Substitutions in a minibinder against a PadR-domain protein

The target is a PadR N-terminal domain-containing transcription regulator from Eubacteriales, and the sequence shown may be one domain of it. The binder is a 64-residue, three-helix miniprotein. All structures and binding effects here are predicted by computation, and none is measured at the bench.

Target sequence: MKNMASLEETIKENFRYGITDMLILKLLTEEDKYVYQITRDLEEKSNGVFKVSKVSLYIPLNRMAQRHFVEEYKMPIKGGRYRKYYRITETGRNYLNFMEKEYRALHKSTLQIMRGGTETPPRGKAN

Starting binder: SMTLEEFAELIETAEDDDEMSKIMRAMLELVAAEIRRDGEADDPEEVAELAYFRLRRFVDARFN

Predicted structure:
Amino acid sequence: MKNMASLEETIKENFRYGITDMLILKLLTEEDKYVYQITRDLEEKSNGVFKVSKVSLYIPLNRMAQRHFVEEYKMPIKGGRYRKYYRITETGRNYLNFMEKEYRALHKSTLQIMRGGTETPPRGKAN
Amino acid sequence: SMTLEEFAELIETAEDDDEMSKIMRAMLELVAAEIRRDGEADDPEEVAELAYFRLRRFVDARFN
Repeated sequence: MKNMASLEETIKENFRYGITDMLILKLLTEEDKYVYQITRDLEEKSNGVFKVSKVSLYIPLNRMAQRHFVEEYKMPIKGGRYRKYYRITETGRNYLNFMEKEYRALHKSTLQIMRGGTETPPRGKAN
Repeated sequence: SMTLEEFAELIETAEDDDEMSKIMRAMLELVAAEIRRDGEADDPEEVAELAYFRLRRFVDARFN
């Protein structure tokens, strides 16, 4: 039982790897957000398909900050604590556009193979 | 020095985003040091990429 459930989760992770980062950047084009908002928006807007723990998001967010795709800033909240917000940068927007283009090409190619390769190549995008 | 599981236990008690980010960076450095020690990569950029993937998989498996 644990082995089958673990395999199913591994498969889901493999399919979602990379896509989660693209979706995080897309959400940040709507407004600056903190980790909880990103987690909530991913789950709600995907109807539960992208259910990612808050802890898991710190890793891709840190990487995107290191690469200057996002900026971090703090906003004070009650109790003398701070909340860390993320803002997409212009570099991040350029990277998002590239990721979306690559995803669309990958998706189309995947569907062609799954259908047995009988579809006519897209006009203007043939190699 | 701390193990990845000991860091994971610190994550469970982290109170804010700054503490969480510091823990994650320390875990990343731990994994990177292991990669260099084991000779899996020499180039700093390759070490960083491999460390990122390993840490991401560890955290996902540990925290869902």

The site spans a helical surface of the target, including Y17, V55, Y58, I59 and R63, and neighboring strands bearing K74, Y82 and K84. Binder helices 2 and 3 make most of the starting contacts. Below, target residues are labeled as such and all others are the binder's. Each step is compared with the parent sequence, the best design up to that point.

Step 1 is S21P+L55M. Predicted outcome: loss of affinity. In the parent, S21 on helix 2 hydrogen-bonds to target K84, and L55 on helix 3 lies against target I59. The variant has no reliable bound structure to inspect. Proline lacks a hydroxyl and tends to disrupt helices, a plausible cause, though L55M may contribute. The parent stays.

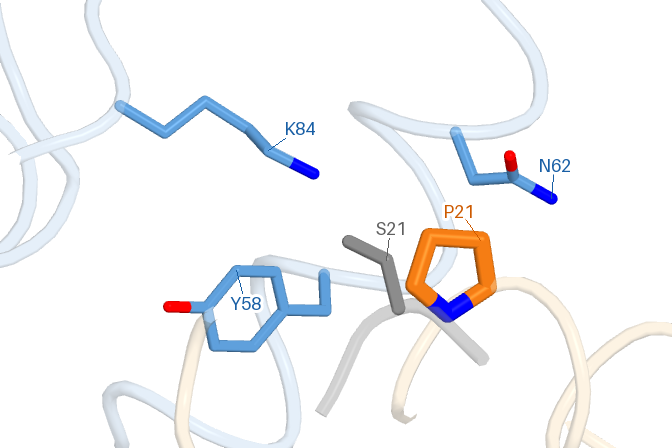
S21P near target Y58, N62 and K84, with the old side chain gray, the new one orange and target residues blue. In every panel, a dashed line is a polar contact in that particular model; the description keeps to bonds found in a majority of the models.

Step 2 is D17N+F53Y. Predicted affinity decreases relative to the parent. D17 on helix 2 hydrogen-bonds to target Y58 and the backbone of target K84, while F53 on helix 3 rests on target Y17. Again the binder cannot be placed with confidence. Removing a negative charge beside a lysine might be costly, but the new contacts are unknown. Neither substitution is kept.

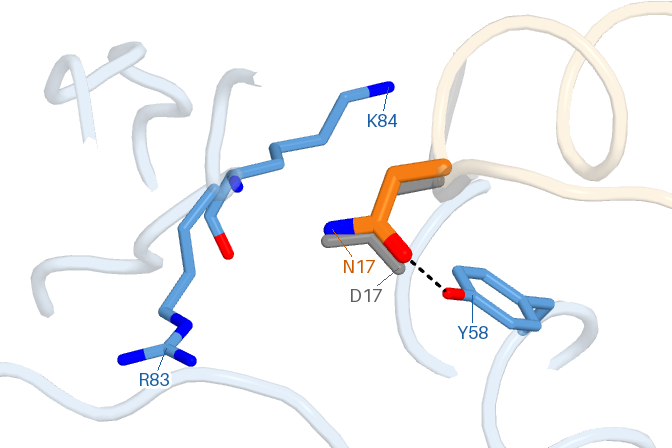
D17N with target Y58, R83 and K84.

Step 3 is D18L+F53R. The variant is expected to surpass the parent in binding. Position 18 on helix 2 trades salt bridges with target K74 and K84 for leucine packing on target Y82. R53 still leans on target Y17, and a backbone hydrogen bond forms between D17 and target Y82. Exposed salt bridges often yield little in water, so covering an aromatic ring may be worth more. The pair shares the credit and enters the parent sequence.

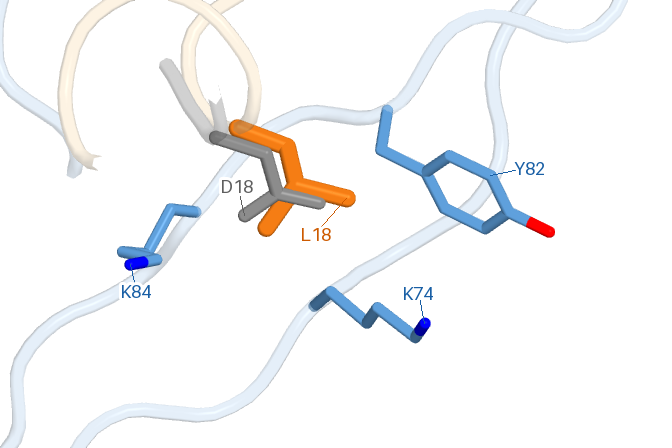
D18L with target K74, Y82 and K84.

Step 4 is M20E+Y52Q. In terms of predicted binding, this is a large improvement over the parent. M20 on helix 2 lies against target V55 and Y58. Glutamate keeps the target Y58 contact, hydrogen-bonds to it and forms a salt bridge with target K54. On helix 3, Q52 gives up the tyrosine's contacts with target Y17, D21 and P60, but stays on target I59 and R63 and hydrogen-bonds to the latter. Both new side chains find polar partners, which may outweigh the lost packing. Both are carried forward.

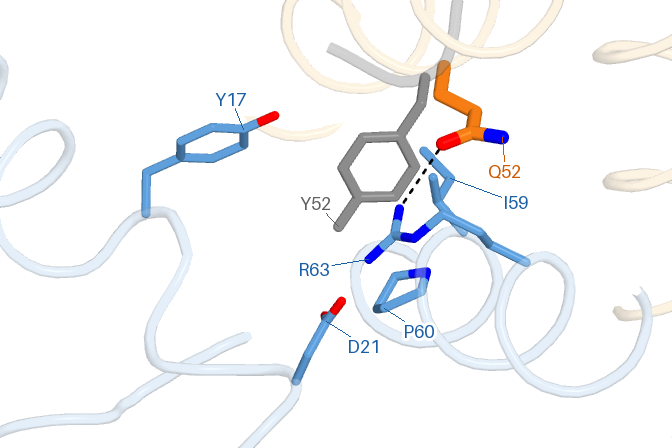
Y52Q with target Y17, D21, I59, P60 and R63.

Step 5 is E15S+V59I. Modelled binding comes out much weaker than for the parent. Loop residue E15 only grazes target R81, and S15 reaches it with a backbone hydrogen bond. On helix 3, isoleucine meets target V55 and S56 as valine does, but F63 leaves target V55 and N64 loses its bonds to target S53. The extra methyl group may push this end of the helix away. The parent stands.

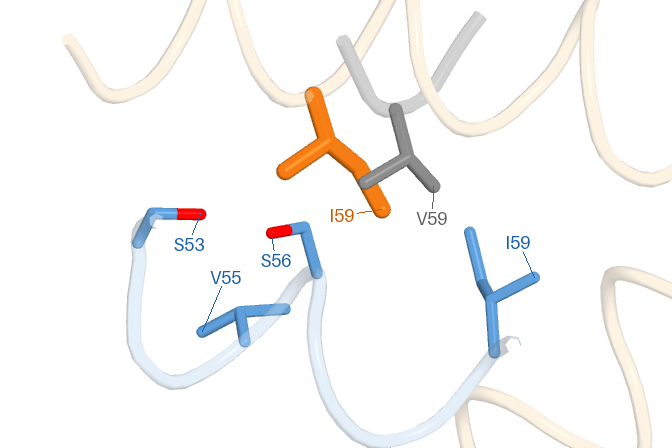
V59I with target S53, V55, S56 and I59.

Step 6 is D17E+F63L. Predicted outcome: a large loss of affinity. The longer acid at position 17 moves from target R83 and K84 to target Y34 and V35. L63, near the end of helix 3, retains the phenylalanine's contact with target V55, while N64 detaches from target S53. Charge and hydrophobicity are conserved, suggesting that length or shape matters at one or both positions. The variant is dropped.

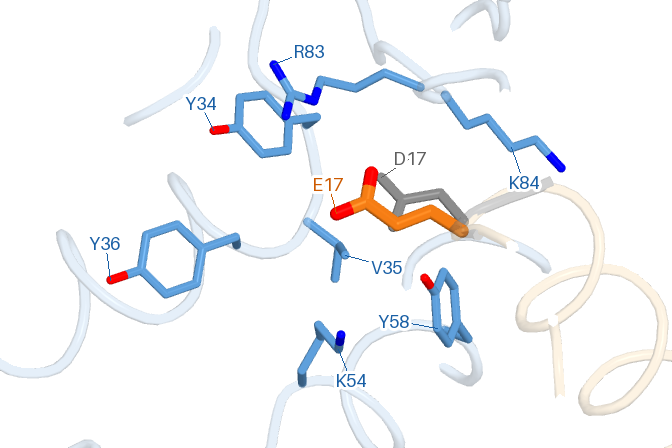
D17E with target Y34, V35, Y58, R83 and K84.

Step 7 is A48Q+Q52E. Predicted affinity increases over the parent. Position 48 on helix 3 has no lasting target contact as either residue. E52 keeps its packing on target I59 and R63, turns the hydrogen bond with that arginine into a salt bridge and hydrogen-bonds to target Y17. L18 also settles against target K74 and K84. The charge match is the likelier cause, although it is not tested alone. Both substitutions join the parent sequence.

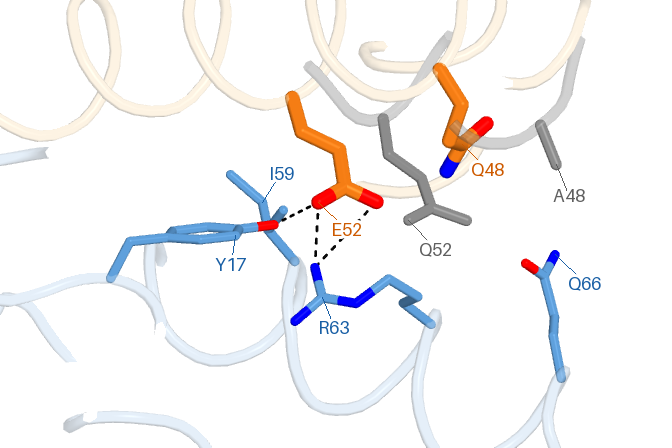
Q52E+A48Q with target Y17, I59, R63 and Q66.

Step 8 is D17W+S21W. The variant is expected to fall far short of the parent in binding. D17 holds the backbone of target K84, and S21 now sits against target Y58 and hydrogen-bonds to target N62 and K84. No dependable complex emerges with the tryptophans. Two bulky rings probably cannot fit where short polar side chains approach so closely. The parent is unchanged.

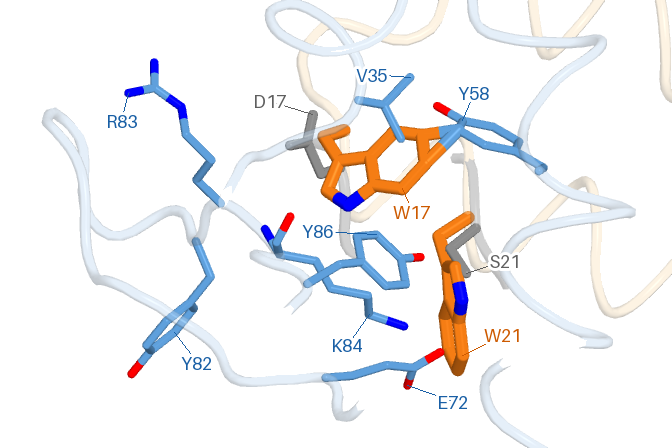
D17W+S21W with target V35, Y58, E72, Y82, R83, K84 and Y86.

Step 9 is M24F+R57K. For predicted binding, this is a setback from the parent. F24 on helix 2 covers target V55, Y58 and I59 just as methionine does, but L55 comes off target I59 and S21 loses its bond to target N62. On helix 3, K57 fails to keep the arginine's salt bridge with target E13. A rigid ring displacing its neighbors and a shorter basic side chain are both possible causes. Neither is retained.

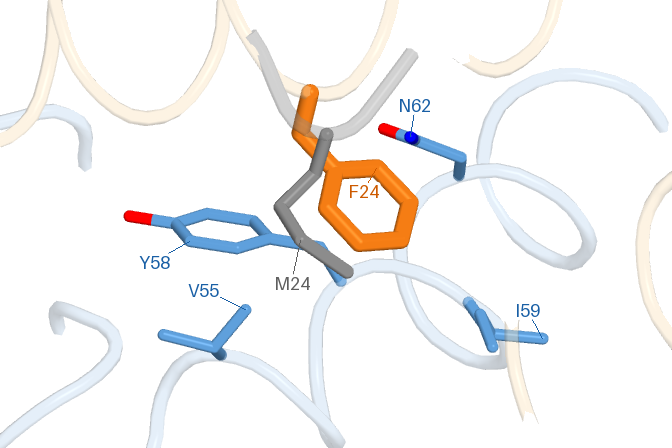
M24F with target V55, Y58, I59 and N62.

Step 10 is S21G+E52A. Computed binding is far weaker than for the parent. G21 loses the hydrogen bonds to target N62 and K84, and A52 loses those to target Y17 and R63, along with the charge pairing. Both now only brush the surface. Two polar anchors disappear together, and glycine may also loosen helix 2. The parent remains.

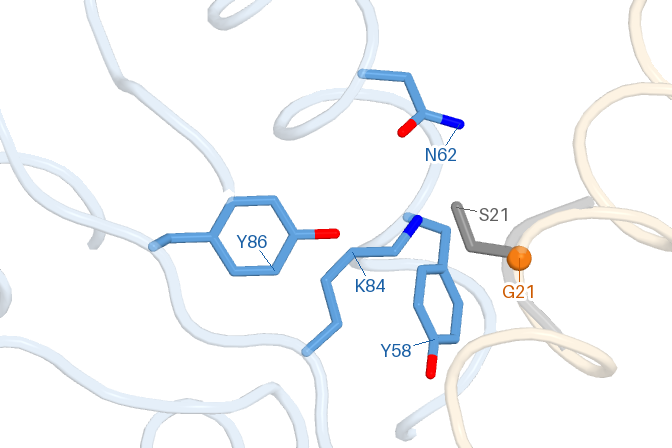
S21G with target Y58, N62, K84 and Y86.

Step 11 is S21L+R53Y. Predicted outcome: a large loss of affinity. Leucine still lies against target Y58 and K84 but cannot make the serine's hydrogen bonds. R53, which in this parent forms a salt bridge with target E13, becomes a tyrosine resting on target Y17. Packing seems a poor replacement for polar pairing at one or both sites. The pair is discarded.

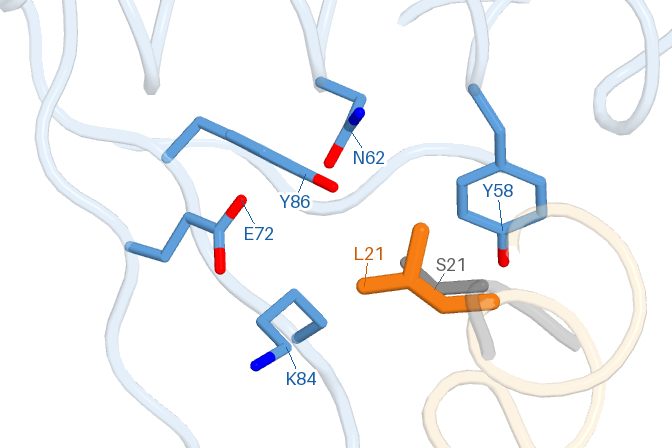
S21L with target Y58, N62, E72, K84 and Y86.

Step 12 is M24F+R25P. Predicted affinity decreases sharply from the parent's. F24 again keeps the methionine's three partners. R25 on helix 2 hydrogen-bonds to target N62 and pairs with target E72, whereas proline hardly reaches the first and misses the second. D17, L18 and S21 each lose a contact too. The drop exceeds that of step 9, which shares M24F, consistent with proline distorting the helix. The parent is kept.

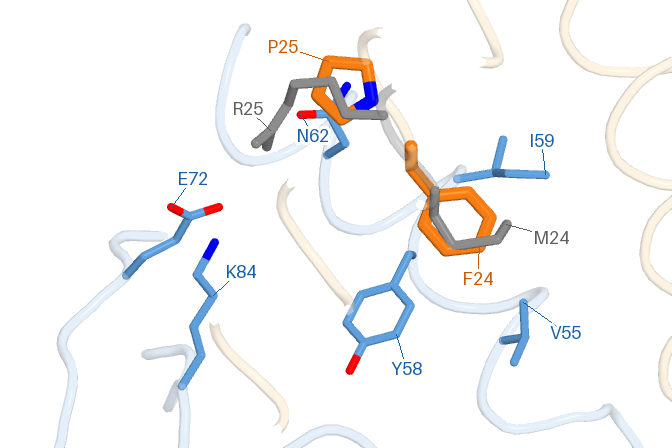
M24F+R25P with target V55, Y58, I59, N62, E72 and K84.

Step 13 is R25K+E52Y. The variant is expected to bind far less well than the parent. K25 preserves the salt bridge to target E72 but not the hydrogen bond to target N62. Y52 stays on target I59 and R63 and bonds to target N62, giving up the salt bridge and the bond to target Y17. D17 and L18 also lose contacts with target K84, so the ring may be shifting the whole binder. Neither substitution goes forward.

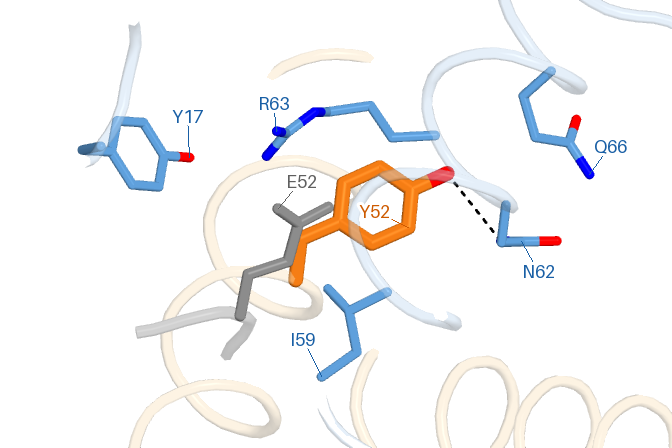
E52Y with target Y17, I59, N62, R63 and Q66.

Step 14 is E20Y+R56A. In predicted binding, this is a major decline from the parent. Y20 spreads over target K54, V55 and Y58 without the glutamate's salt bridge or hydrogen bond. On helix 3, A56 is too short to cover target Y17 as arginine does, and F63 slips off target V55. Broader packing at position 20 evidently does not make up for these losses. The parent holds.

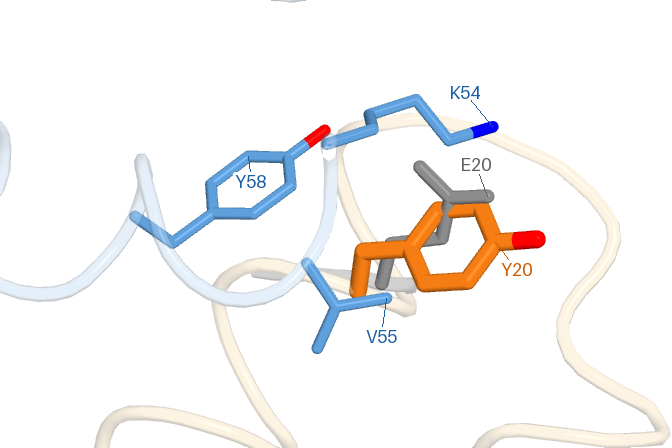
E20Y with target K54, V55 and Y58.

Step 15 is R25H+R56A. Modelled binding comes out weaker than for the parent. Histidine, shorter and mostly neutral, loses the salt bridge to target E72 and only skims target N62. A56 again leaves target Y17. With R56A common to both, the milder loss here suggests that E20Y costs more than R25H. The variant is set aside.

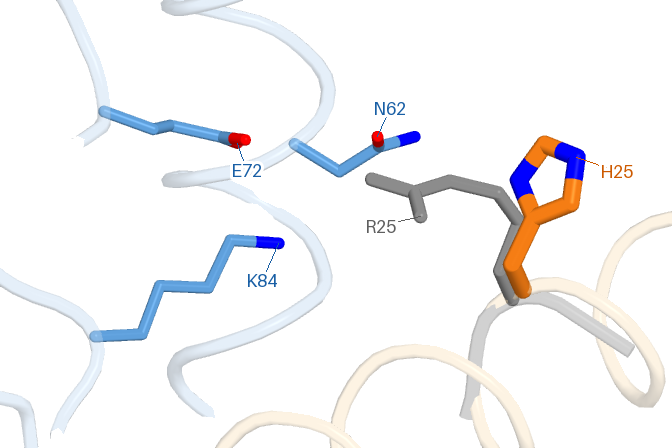
R25H with target N62, E72 and K84.

Step 16 is R25S+E52Y. Predicted outcome: loss of affinity. S25 keeps a hydrogen bond to target N62 but has no salt bridge, and Y52 behaves as in step 13. That variant differs only in having K25 and fares worse, so a positive charge at 25 is not sufficient. The bond to target N62 may count for more, or lysine may suffer more from nearby target K84. The parent stays.

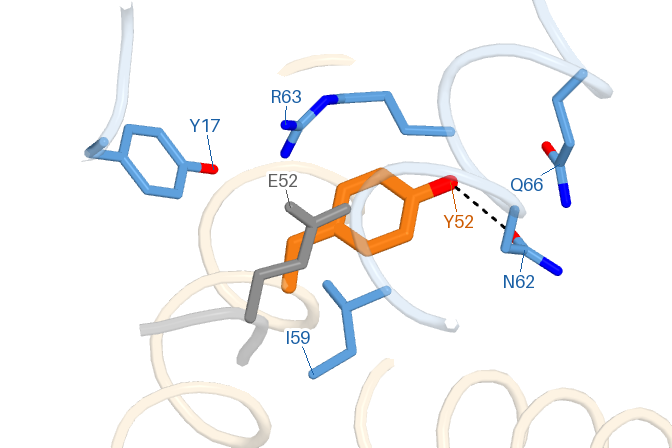
E52Y with target Y17, I59, N62, R63 and Q66.

Step 17 is D16S+E20Q. Predicted affinity falls steeply relative to the parent. D16, in the loop before helix 2, lies against target R81 and Y82 and bonds to the latter's backbone, while serine makes no sustained contact. Q20 still touches target Y58 but loses the hydrogen bond to it and the salt bridge to target K54. D17 also leaves target R83 and K84. Removing two acids from this basic region plausibly explains the loss. Neither change is adopted.

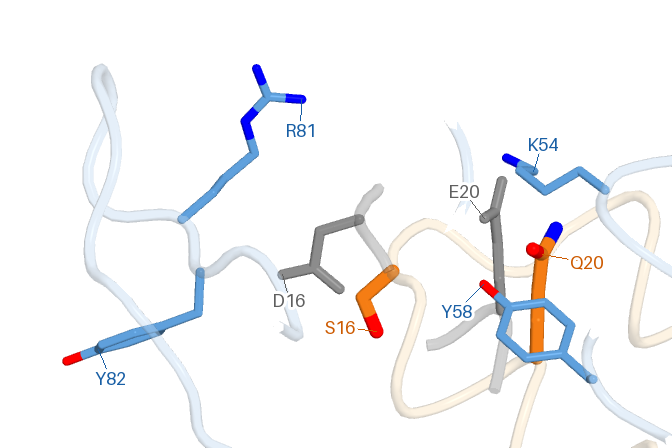
E20Q+D16S with target K54, Y58, R81 and Y82.

Step 18 is V47T+E52Y. The variant is expected to trail the parent by a wide margin in binding. Position 47 on helix 3 stays clear of the target. Y52 once more forfeits the salt bridge to target R63, and D17 and L18 lose contacts with the target strands. All three E52Y variants decline, which points to the tyrosine, although V47T could affect the binder's fold. The parent is retained.

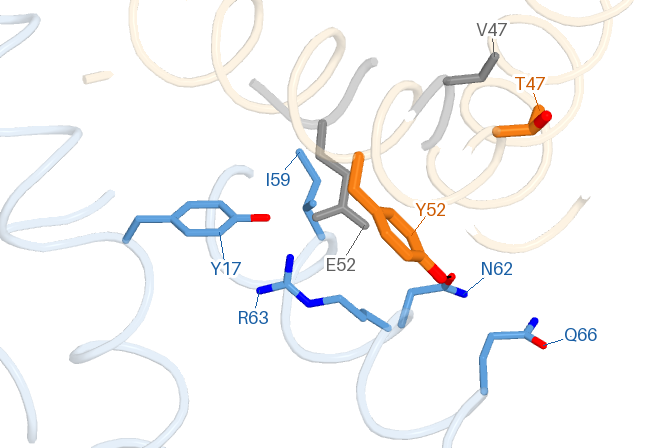
E52Y+V47T with target Y17, I59, N62, R63 and Q66.

Step 19 is D16S+R57K. In terms of predicted binding, this is a decline from the parent. S16 makes only glancing contact with target R81 and Y82, and K57 again lets go of target E13. The loss is smaller than in step 17, which shares D16S, suggesting that the charge at position 20 matters more than the arginine at 57. The variant is not kept.

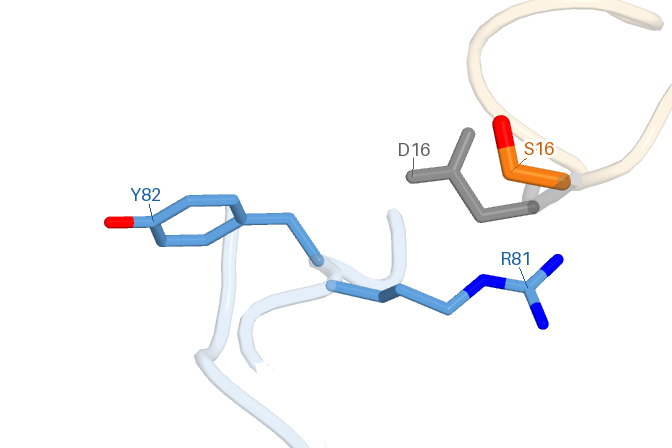
D16S with target R81 and Y82.

The best design is the step 7 sequence, which carries D18L+M20E+A48Q+Y52E+F53R relative to the start. It is predicted to bind far better than the starting binder, and its interface is modelled with confidence.

Final binder: SMTLEEFAELIETAEDDLEESKIMRAMLELVAAEIRRDGEADDPEEVQELAERRLRRFVDARFN

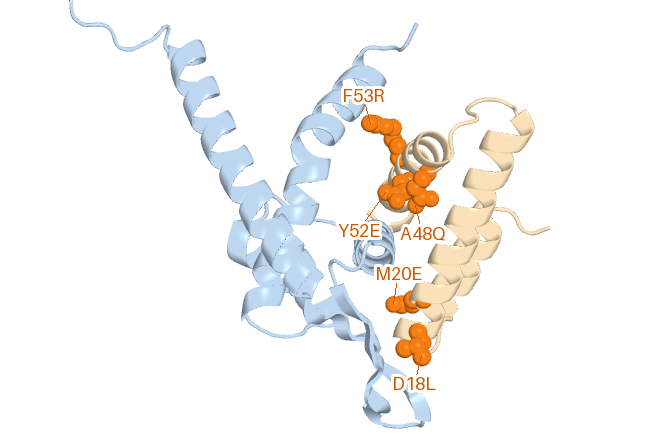
The final complex, with the target pale blue, the binder pale orange and side chains that differ from the start as orange spheres.

For this target, the predictions favor a hydrophobic center ringed by matched polar groups, with the caveat that every substitution is tested in a pair. I11, M24, L55, V59 and F63 cover the patch formed by target V55, Y58 and I59, and no variant that alters it comes out ahead. The clearest preferences are for glutamate at 20, facing target K54 and Y58, and at 52, facing target R63 and Y17.

Along the target strands, the models favor short acids at 16 and 17, leucine at 18 against target Y82, and a small hydrogen-bonding serine at 21. Arginines suit position 25 beside target N62 and E72, positions 53 and 57 beside target E13, and position 56 over target Y17. The predictions argue against proline in helix 2, bulky rings at 17, 20, 21, 24 or 52, and removing the acids at 20 and 52. Even conservative swaps, such as lysine for arginine or glutamate for aspartate, appear only in variants predicted to bind less well.